Q: What is the target, and where does the binder sit?

A: It is odorant-binding protein 2 from Microgastrinae, a group of parasitoid wasps. The site is mostly helical, rich in methionine and phenylalanine, with charged residues alongside. All structures and binding effects here are predictions from computer-modelled interfaces, not measurements.

Q: The target sequence is: MKSIIFLGVLLTVLISNKAEAKSVQKRECPFKKPFEANAPKCMDKISEENMGRMMQGNMDNDEIRCFVGCVFENAGFVKDNKVQMDKVREAVDNFVDDYKYSKEVGDQVYGVVSDCAPQAEKGANNCEVSSNLLICFKTNNKFT

The starting minibinder, 63 residues in three helices, is: MTALEALISAMHDALFLNVPPSEGIFRLLLMILKAKKNGDDESAEKLEEMLESAIEEAEKSEQ

The two are predicted to dock like this:
């Protein structure tokens, strides 16, 4: 079966579309590997309909927010309404090593999360804290 | 990479990078996963062929 070739081609298509829209900027994220490792555990928490909404950037739904919460909880990034900065540092350090970024880029990316954490932690529960953190990070990360 | 892994990778890119998959690719991935969950290997194989064709067409359009 050609599953590896099939999926590799799919990823190439997605990357190419993004590259055309943002050809001068690299688009890498320290959360990719932790997300991919933990999202399978959380797939029963999101409907097909809301997955579609999420794919279009809609975060206005409790189910979507709690899907993100499930992933971040399982990755160790959020616990008891608090962002776990030690776990974030670990993910950023692994990302820097994987992509051969400088320590300075890693510190800048970590700094975005650190700056976002107080606002994110105003959420009422882990679902809100996690989705608040994602939204803030996505908006403010200019370094990768 | 399995269809589930591809879907999860696409979810990450949509959420964190604002790079959604095309609607057609997203729908085909969901249909493949549903067929596999139901044990319908014939439908899954057919849908995987359709997805491969859709990816090839997208690559040609990009050139």
């Amino acid at each position: 079966m050609k599953s590896i070739i099939f999926l590799g081609v799919l990823l190439t298509v997605l990357i190419s579309n993004k590259a055309e829209a943002k050809s001068v900027q690299k688009r890498e994220c320290p959360f990719k590997k932790p997300f991919e490792a933990n999202a399978p555990k959380c797939m029963d928490k999101i409907s097909e309909e809301n997955m579609g909404r999420m794919m279009q950037g809609n975060m206005d739904n409790d189910e979507i927010r709690c899907f993100v919460g499930c992933v971040f909880e399982n990755a160790g990034f959020v616990k008891d309404n608090k962002v776990q900065m030690d776990k974030v540092r670990e993910a950023v350090d692994n990302f820097v090593d994987d992509y051969k970024y400088s320590k300075e880029v890693g510190d800048q990316v970590y700094g975005v999360v650190s700056d976002c954490a107080p606002q994110a932690e105003k959420g009422a529960n882990n679902c809100e804290v996690s989705s608040n953190l994602l939204i803030c990070f996505k908006t403010n990360n200019k370094f990768t | 990479m399995t269809a589930l892994e591809a879907l999860i990778s696409a979810m990450h890119d949509a959420l964190f990078l604002n790079v959604p998959p095309s609607e057609g690719i997203f729908r085909l991935l969901l249909m493949i996963l549903k067929a596999k969950k139901n044990g319908d290997d014939e439908s899954a194989e057919k849908l995987e062929e359709m997805l491969e064709s859709a990816i090839e067409e997208a690559e040609k359009s990009e050139q």

How do they meet?

A: The binder's first helix lies against target F35, M54, M55 and their neighbours. Its second reaches target E48 and M51, and its third touches the target's N-terminal stretch. This starting design is the incumbent until another improves on it.

Q: Binder D13, in the first helix, forms a salt bridge with target K32, and binder L30, in the second, touches target E48. Does binding survive D13Y and L30R intact?

A: No, it is predicted to weaken. The tyrosine rests against target K32 without pairing charges, the arginine only grazes target E48, and binder S9 loses its hydrogen bonds. The missing salt bridge may matter, though either replacement could be responsible.

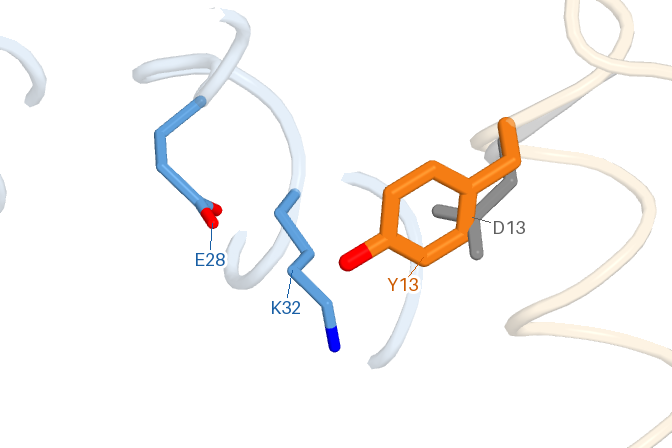
Binder D13Y near target E28 and K32, with the old side chain gray, the new one orange and target residues blue. Only one of the repeated predictions is pictured each time, with dashes for its possible hydrogen bonds; only those that persist from model to model count as bonds in the text.

Q: Binder L17, late in the first helix, leans on target R27. True or false: L17Q would cost some binding.

A: False; predicted binding is retained, and the incumbent stays. Glutamine still meets target R27, suggesting that this contact needn't be strictly hydrophobic.

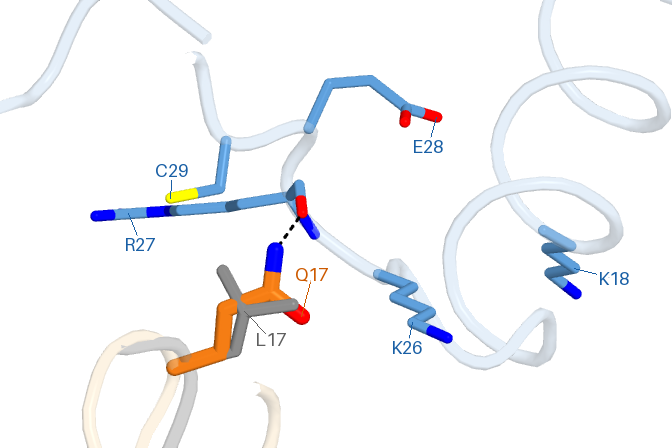
Binder L17Q with target K26, R27, E28 and C29.

Q: In the first helix, binder A3 brushes target L7, while binder I8 nestles among target F35, E36, A39 and P40. Tell me whether A3M with I8D binds better or worse than the incumbent.

A: Far worse, by prediction, and the binder can no longer be placed reliably. A likely cause is aspartate bringing a charge against nonpolar residues and the target's acidic E36, although A3M could contribute.

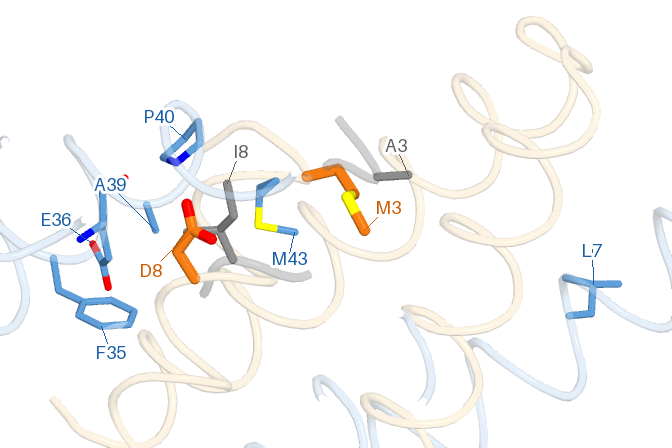
Binder I8D and A3M with target L7, F35, E36, A39 and P40.

Q: Binder V19, in the loop after the first helix, touches target K18. Binder F26, in the second helix, covers target M51, G52 and M55. Does binding survive V19K and F26L?

A: It weakens in the model. Lysine barely reaches target R27, leucine meets target M55 and Q56, and binder S9 and D13 lose their polar links. Leucine may be too small to replace the flat ring over target G52, or lysine may dislike its positive neighbour.

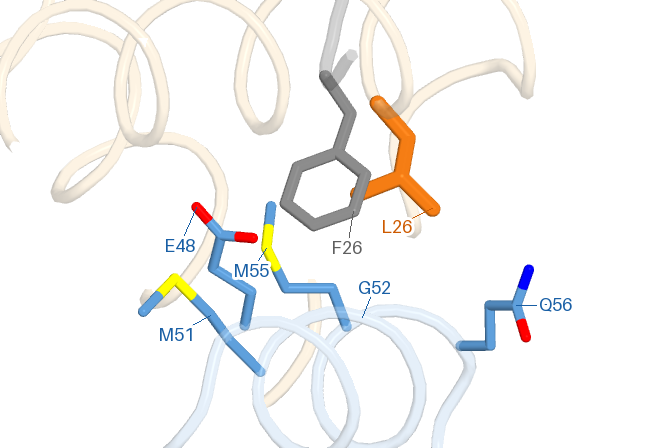
Binder F26L with target M51, G52, M55 and Q56.

Q: The binder's terminal M1 touches target L7 and L11, and its first-helix H12 lies against target C29, K32 and F35. True or false: M1L with H12D would cost binding.

A: True, and the predicted loss is large. Leucine finds no lasting partner. Aspartate gains a salt bridge to target K32, but leaves target C29 and sits near target E36. Repulsion there and the loss of the ring may outweigh the new charge pair.

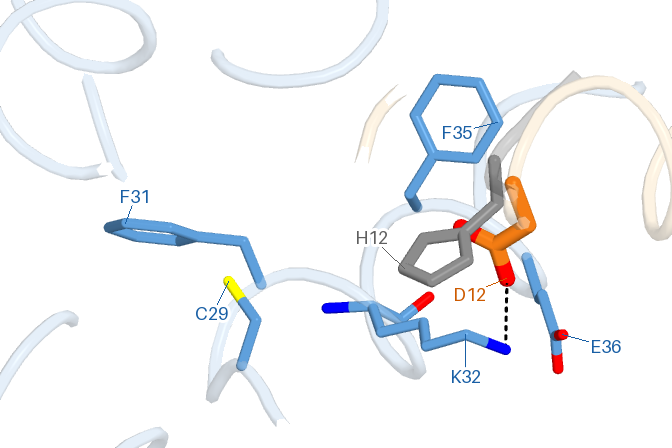
Binder H12D with target C29, K32, F35 and E36.

Q: Binder loop residue N18 hydrogen-bonds to target K138, and binder I25, in the second helix, touches target L10. Tell me whether N18G and I25V leave binding better or worse.

A: Neither; computed binding looks about equal, so the incumbent stays. Glycine scarcely reaches target K138, valine has no steady contact, and binder L15 loses its backbone bond to that lysine. These contacts seem dispensable here.

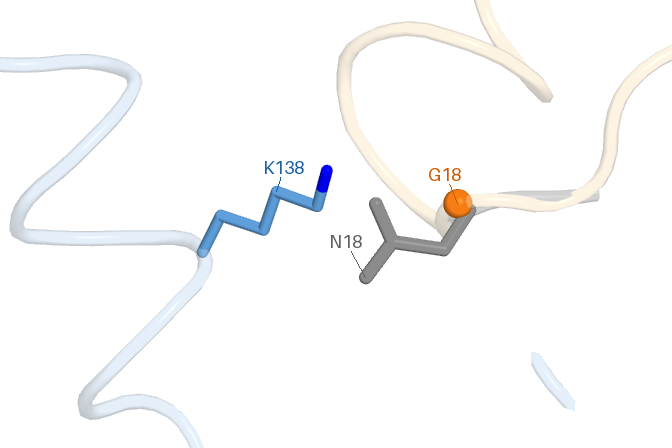
Binder N18G beside target K138.

Q: Back to binder M1, against target L7 and L11. Does binding survive M1Y alone?

A: It is predicted to weaken. Tyrosine touches target I5 instead, and the binder shifts, parting its I25 from target L10. Flexible methionine may fit this stretch more easily than either tyrosine or leucine.

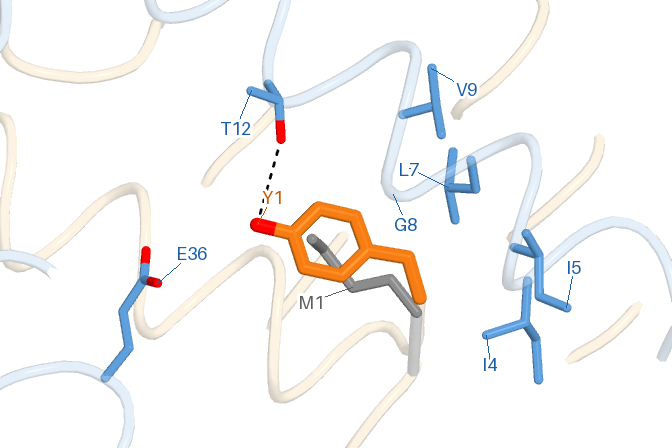
Binder M1Y with target I4, I5, L7 and V9.

Q: Binder L15, in the first helix, touches target F35, M54 and L134, and its backbone bonds to target K138. Binder I32, in the second, has no steady target contact. True or false: L15I with I32K would cost binding.

A: True; much of the predicted binding goes. Isoleucine keeps the same partners and lysine finds none, so their contacts don't explain it. Branching near the backbone might strain the first helix, or lysine might disturb the binder's own core.

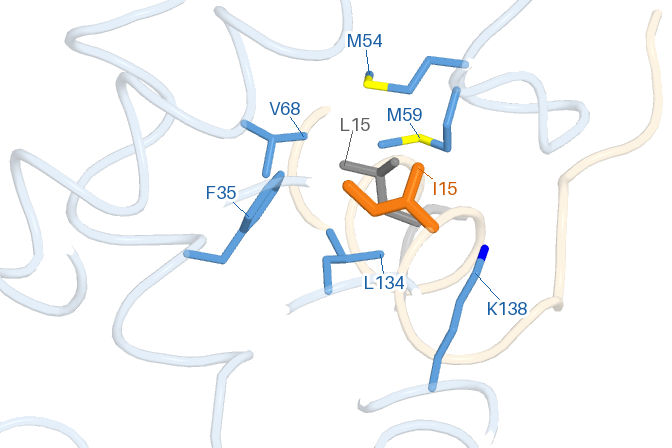
Binder L15I with target F35, M54, L134 and K138.

Q: Binder I8 sits by target F35, E36, A39 and P40. A turn along, binder M11 reaches target F35, M43, M51, M54, M55 and F67. Is a design with I8Y and M11I better or worse?

A: Worse, as modelled. Tyrosine trades target F35 for M43, while isoleucine keeps only target F35, M54 and M55. The shorter, branched chain probably cannot fill the space methionine does, though the bulky tyrosine may share the blame.

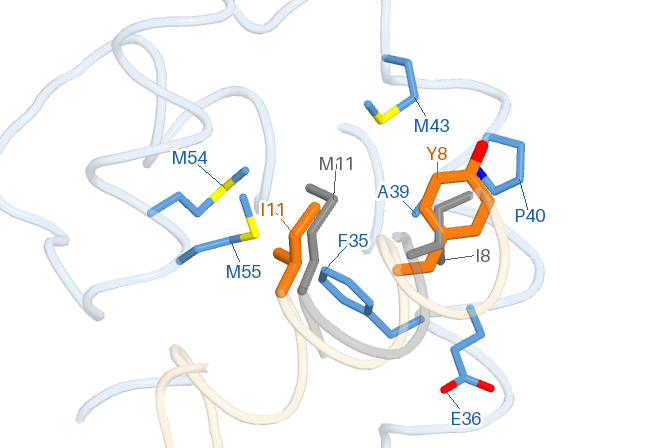
Binder M11I and I8Y with target F35, E36, P40, M43, M54 and M55.

Q: Take binder I8 again, together with its helix-mate F16, which lies among target C29, F31, F35, F72 and L134. Does binding survive I8L and F16W intact?

A: No, predicted binding falls. Leucine loses target F35 and A39. Tryptophan keeps the old partners and adds target F137, but the binder shifts and its D13 salt bridge breaks. The larger ring may crowd the site, or leucine may fit poorly.

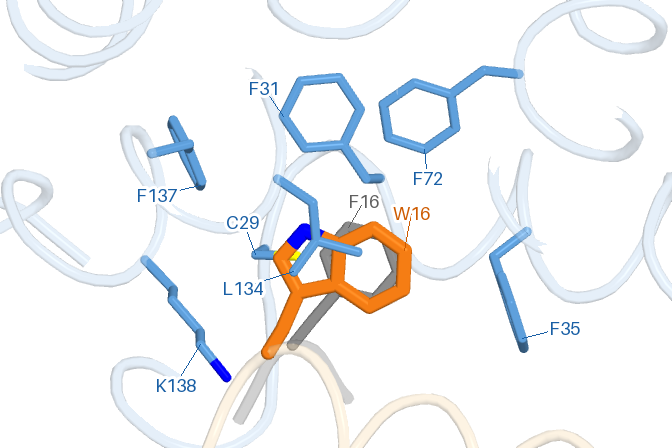
Binder F16W with target F31, F35, F72, L134 and F137.

Q: Binder P21, in the loop before the second helix, touches target M55. True or false: P21L would cost binding.

A: False; it gains predicted binding, and this design becomes the incumbent. Leucine still touches target M55, and its backbone now hydrogen-bonds to that residue's backbone and to target Q56. Binder L15 also leaves target L134 for M59 and V68. Removing proline frees a backbone NH and loosens the loop, which plausibly allows a closer fit.

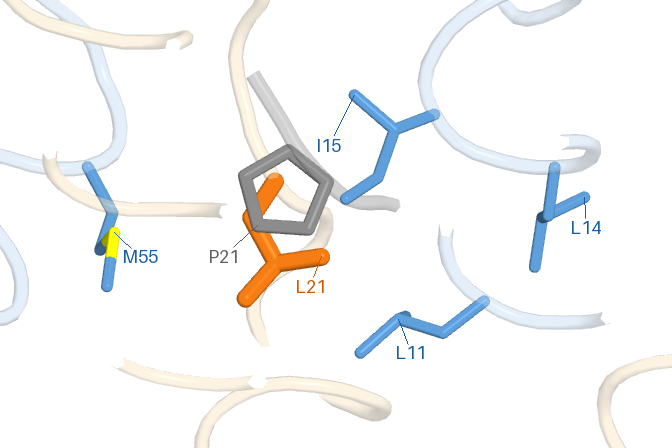
Binder P21L with target L11, L14, I15 and M55.

Q: With P21L carried forward, binder F26 still covers target M51, G52 and M55, while binder I55, in the third helix, grazes target L11. Tell me whether F26M and I55R leave binding better or worse.

A: Worse, the prediction says. Methionine keeps the ring's partners and arginine has no stable one, but the salt bridge from binder K34 to target E48 disappears. As with F26L, losing the rigid ring may unsettle the second helix, though neither design isolates that.

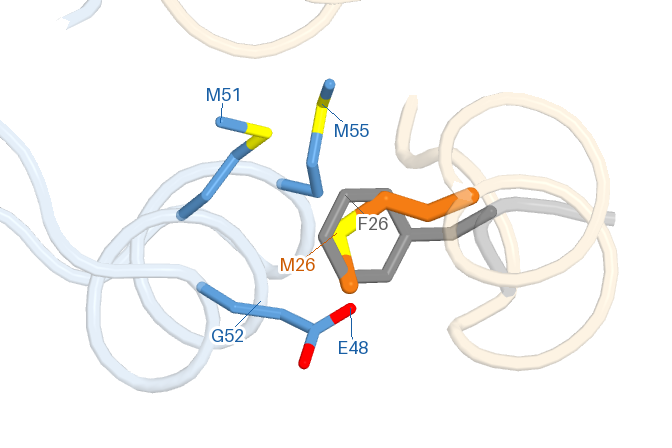
Binder F26M with target E48, M51, G52 and M55.

Q: Binder E23, in the second helix, skims target Q56, and binder S61, in the third, holds nothing on the target. Does binding survive E23P and S61A?

A: Yes, about intact in the model, and the incumbent stays. Proline likewise skims target Q56 and alanine gains nothing, so both positions are probably peripheral.

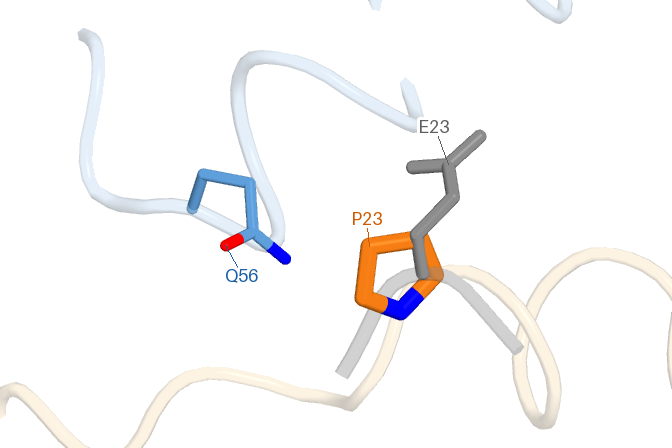
Binder E23P beside target Q56.

Q: Binder A14, in the first helix, touches target M55. The binder's own E48, in the third, has no steady target contact. True or false: A14L with E48V would cost binding.

A: True, with a large computed loss. Leucine keeps target M55 and adds a backbone bond to target K138, while valine stays unengaged. However, binder L7 loses target M51, and binder L15 loses target M59 and V68. The branched leucine may wedge its neighbours away, or E48V may affect the fold.

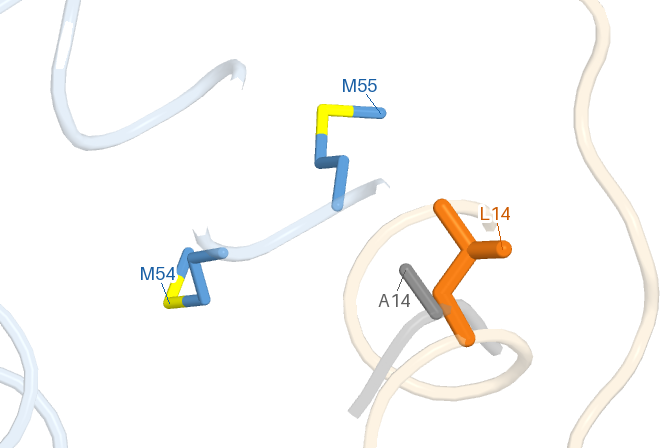
Binder A14L with target M54 and M55.

Q: Binder M50, in the third helix, has no regular target partner. Does M50E leave binding better or worse?

A: Neither; predicted binding is about level, and the incumbent stays. Glutamate has no partner either, which probably explains why its charge is tolerated.

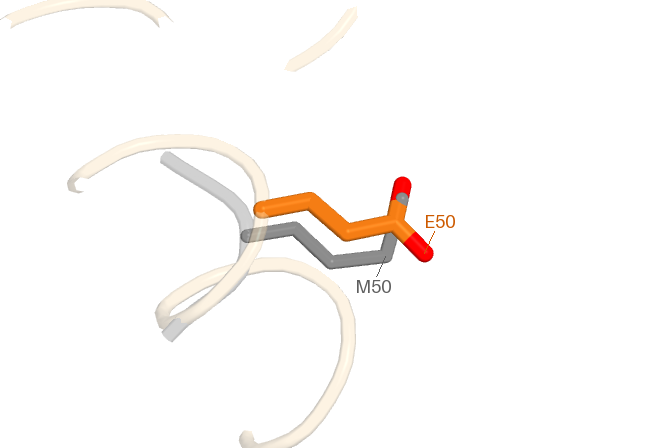
Binder M50E, with no target residue near enough to draw.

Q: In the first helix, binder A6 makes no steady target contact, and binder A14 still touches target M55. Does binding survive A6Q and A14M intact?

A: Yes, and it is predicted to improve, making this the incumbent. Glutamine stays unengaged and methionine rests on target M55. Binder L21 loses its backbone bonds to the target, so the contacts don't readily explain the gain. Unbranched methionine may add surface where leucine fits awkwardly, but A6Q could also help.

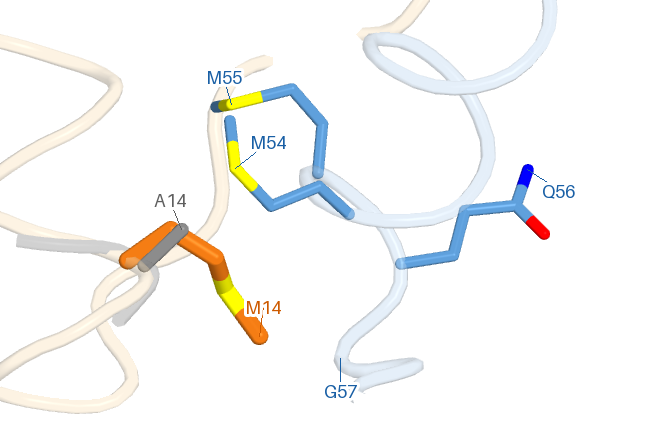
Binder A14M with target M54, M55, Q56 and G57.

Q: Which design is best overall?

A: The one carrying A6Q, A14M and P21L. It is predicted to bind far better than the start, with a confidently modelled interface. Its sequence is: MTALEQLISAMHDMLFLNVPLSEGIFRLLLMILKAKKNGDDESAEKLEEMLESAIEEAEKSEQ

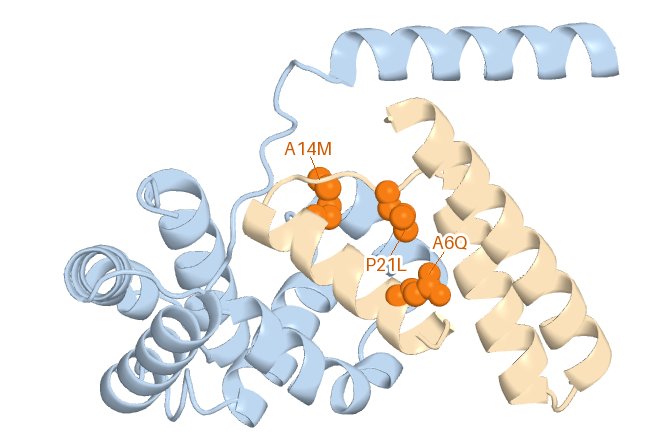
The whole final complex, target pale blue and binder pale orange, with side chains that differ from the start as orange spheres.

Q: What does this target want from a binder?

A: The predictions favor a largely hydrophobic helix face around target F35, M54 and M55. On the binder, that means isoleucine at 8, long methionine at 11, histidine at 12, leucine at 15 and phenylalanine at 16, supported by an aromatic ring at 26. Alongside, binder S9 and D13 pair with target K32, and binder K34 with target E48.

They also favor leucine over proline at binder position 21 and, less certainly, flexible methionine at 14. Binder positions 17, 18, 23, 25, 50 and 61 look tolerant. They argue against acids at 8 or 12, leucine at 14, tyrosine at 1, and assuming that similar hydrophobic side chains are interchangeable. Most of these preferences rest on paired replacements, so they remain inferences.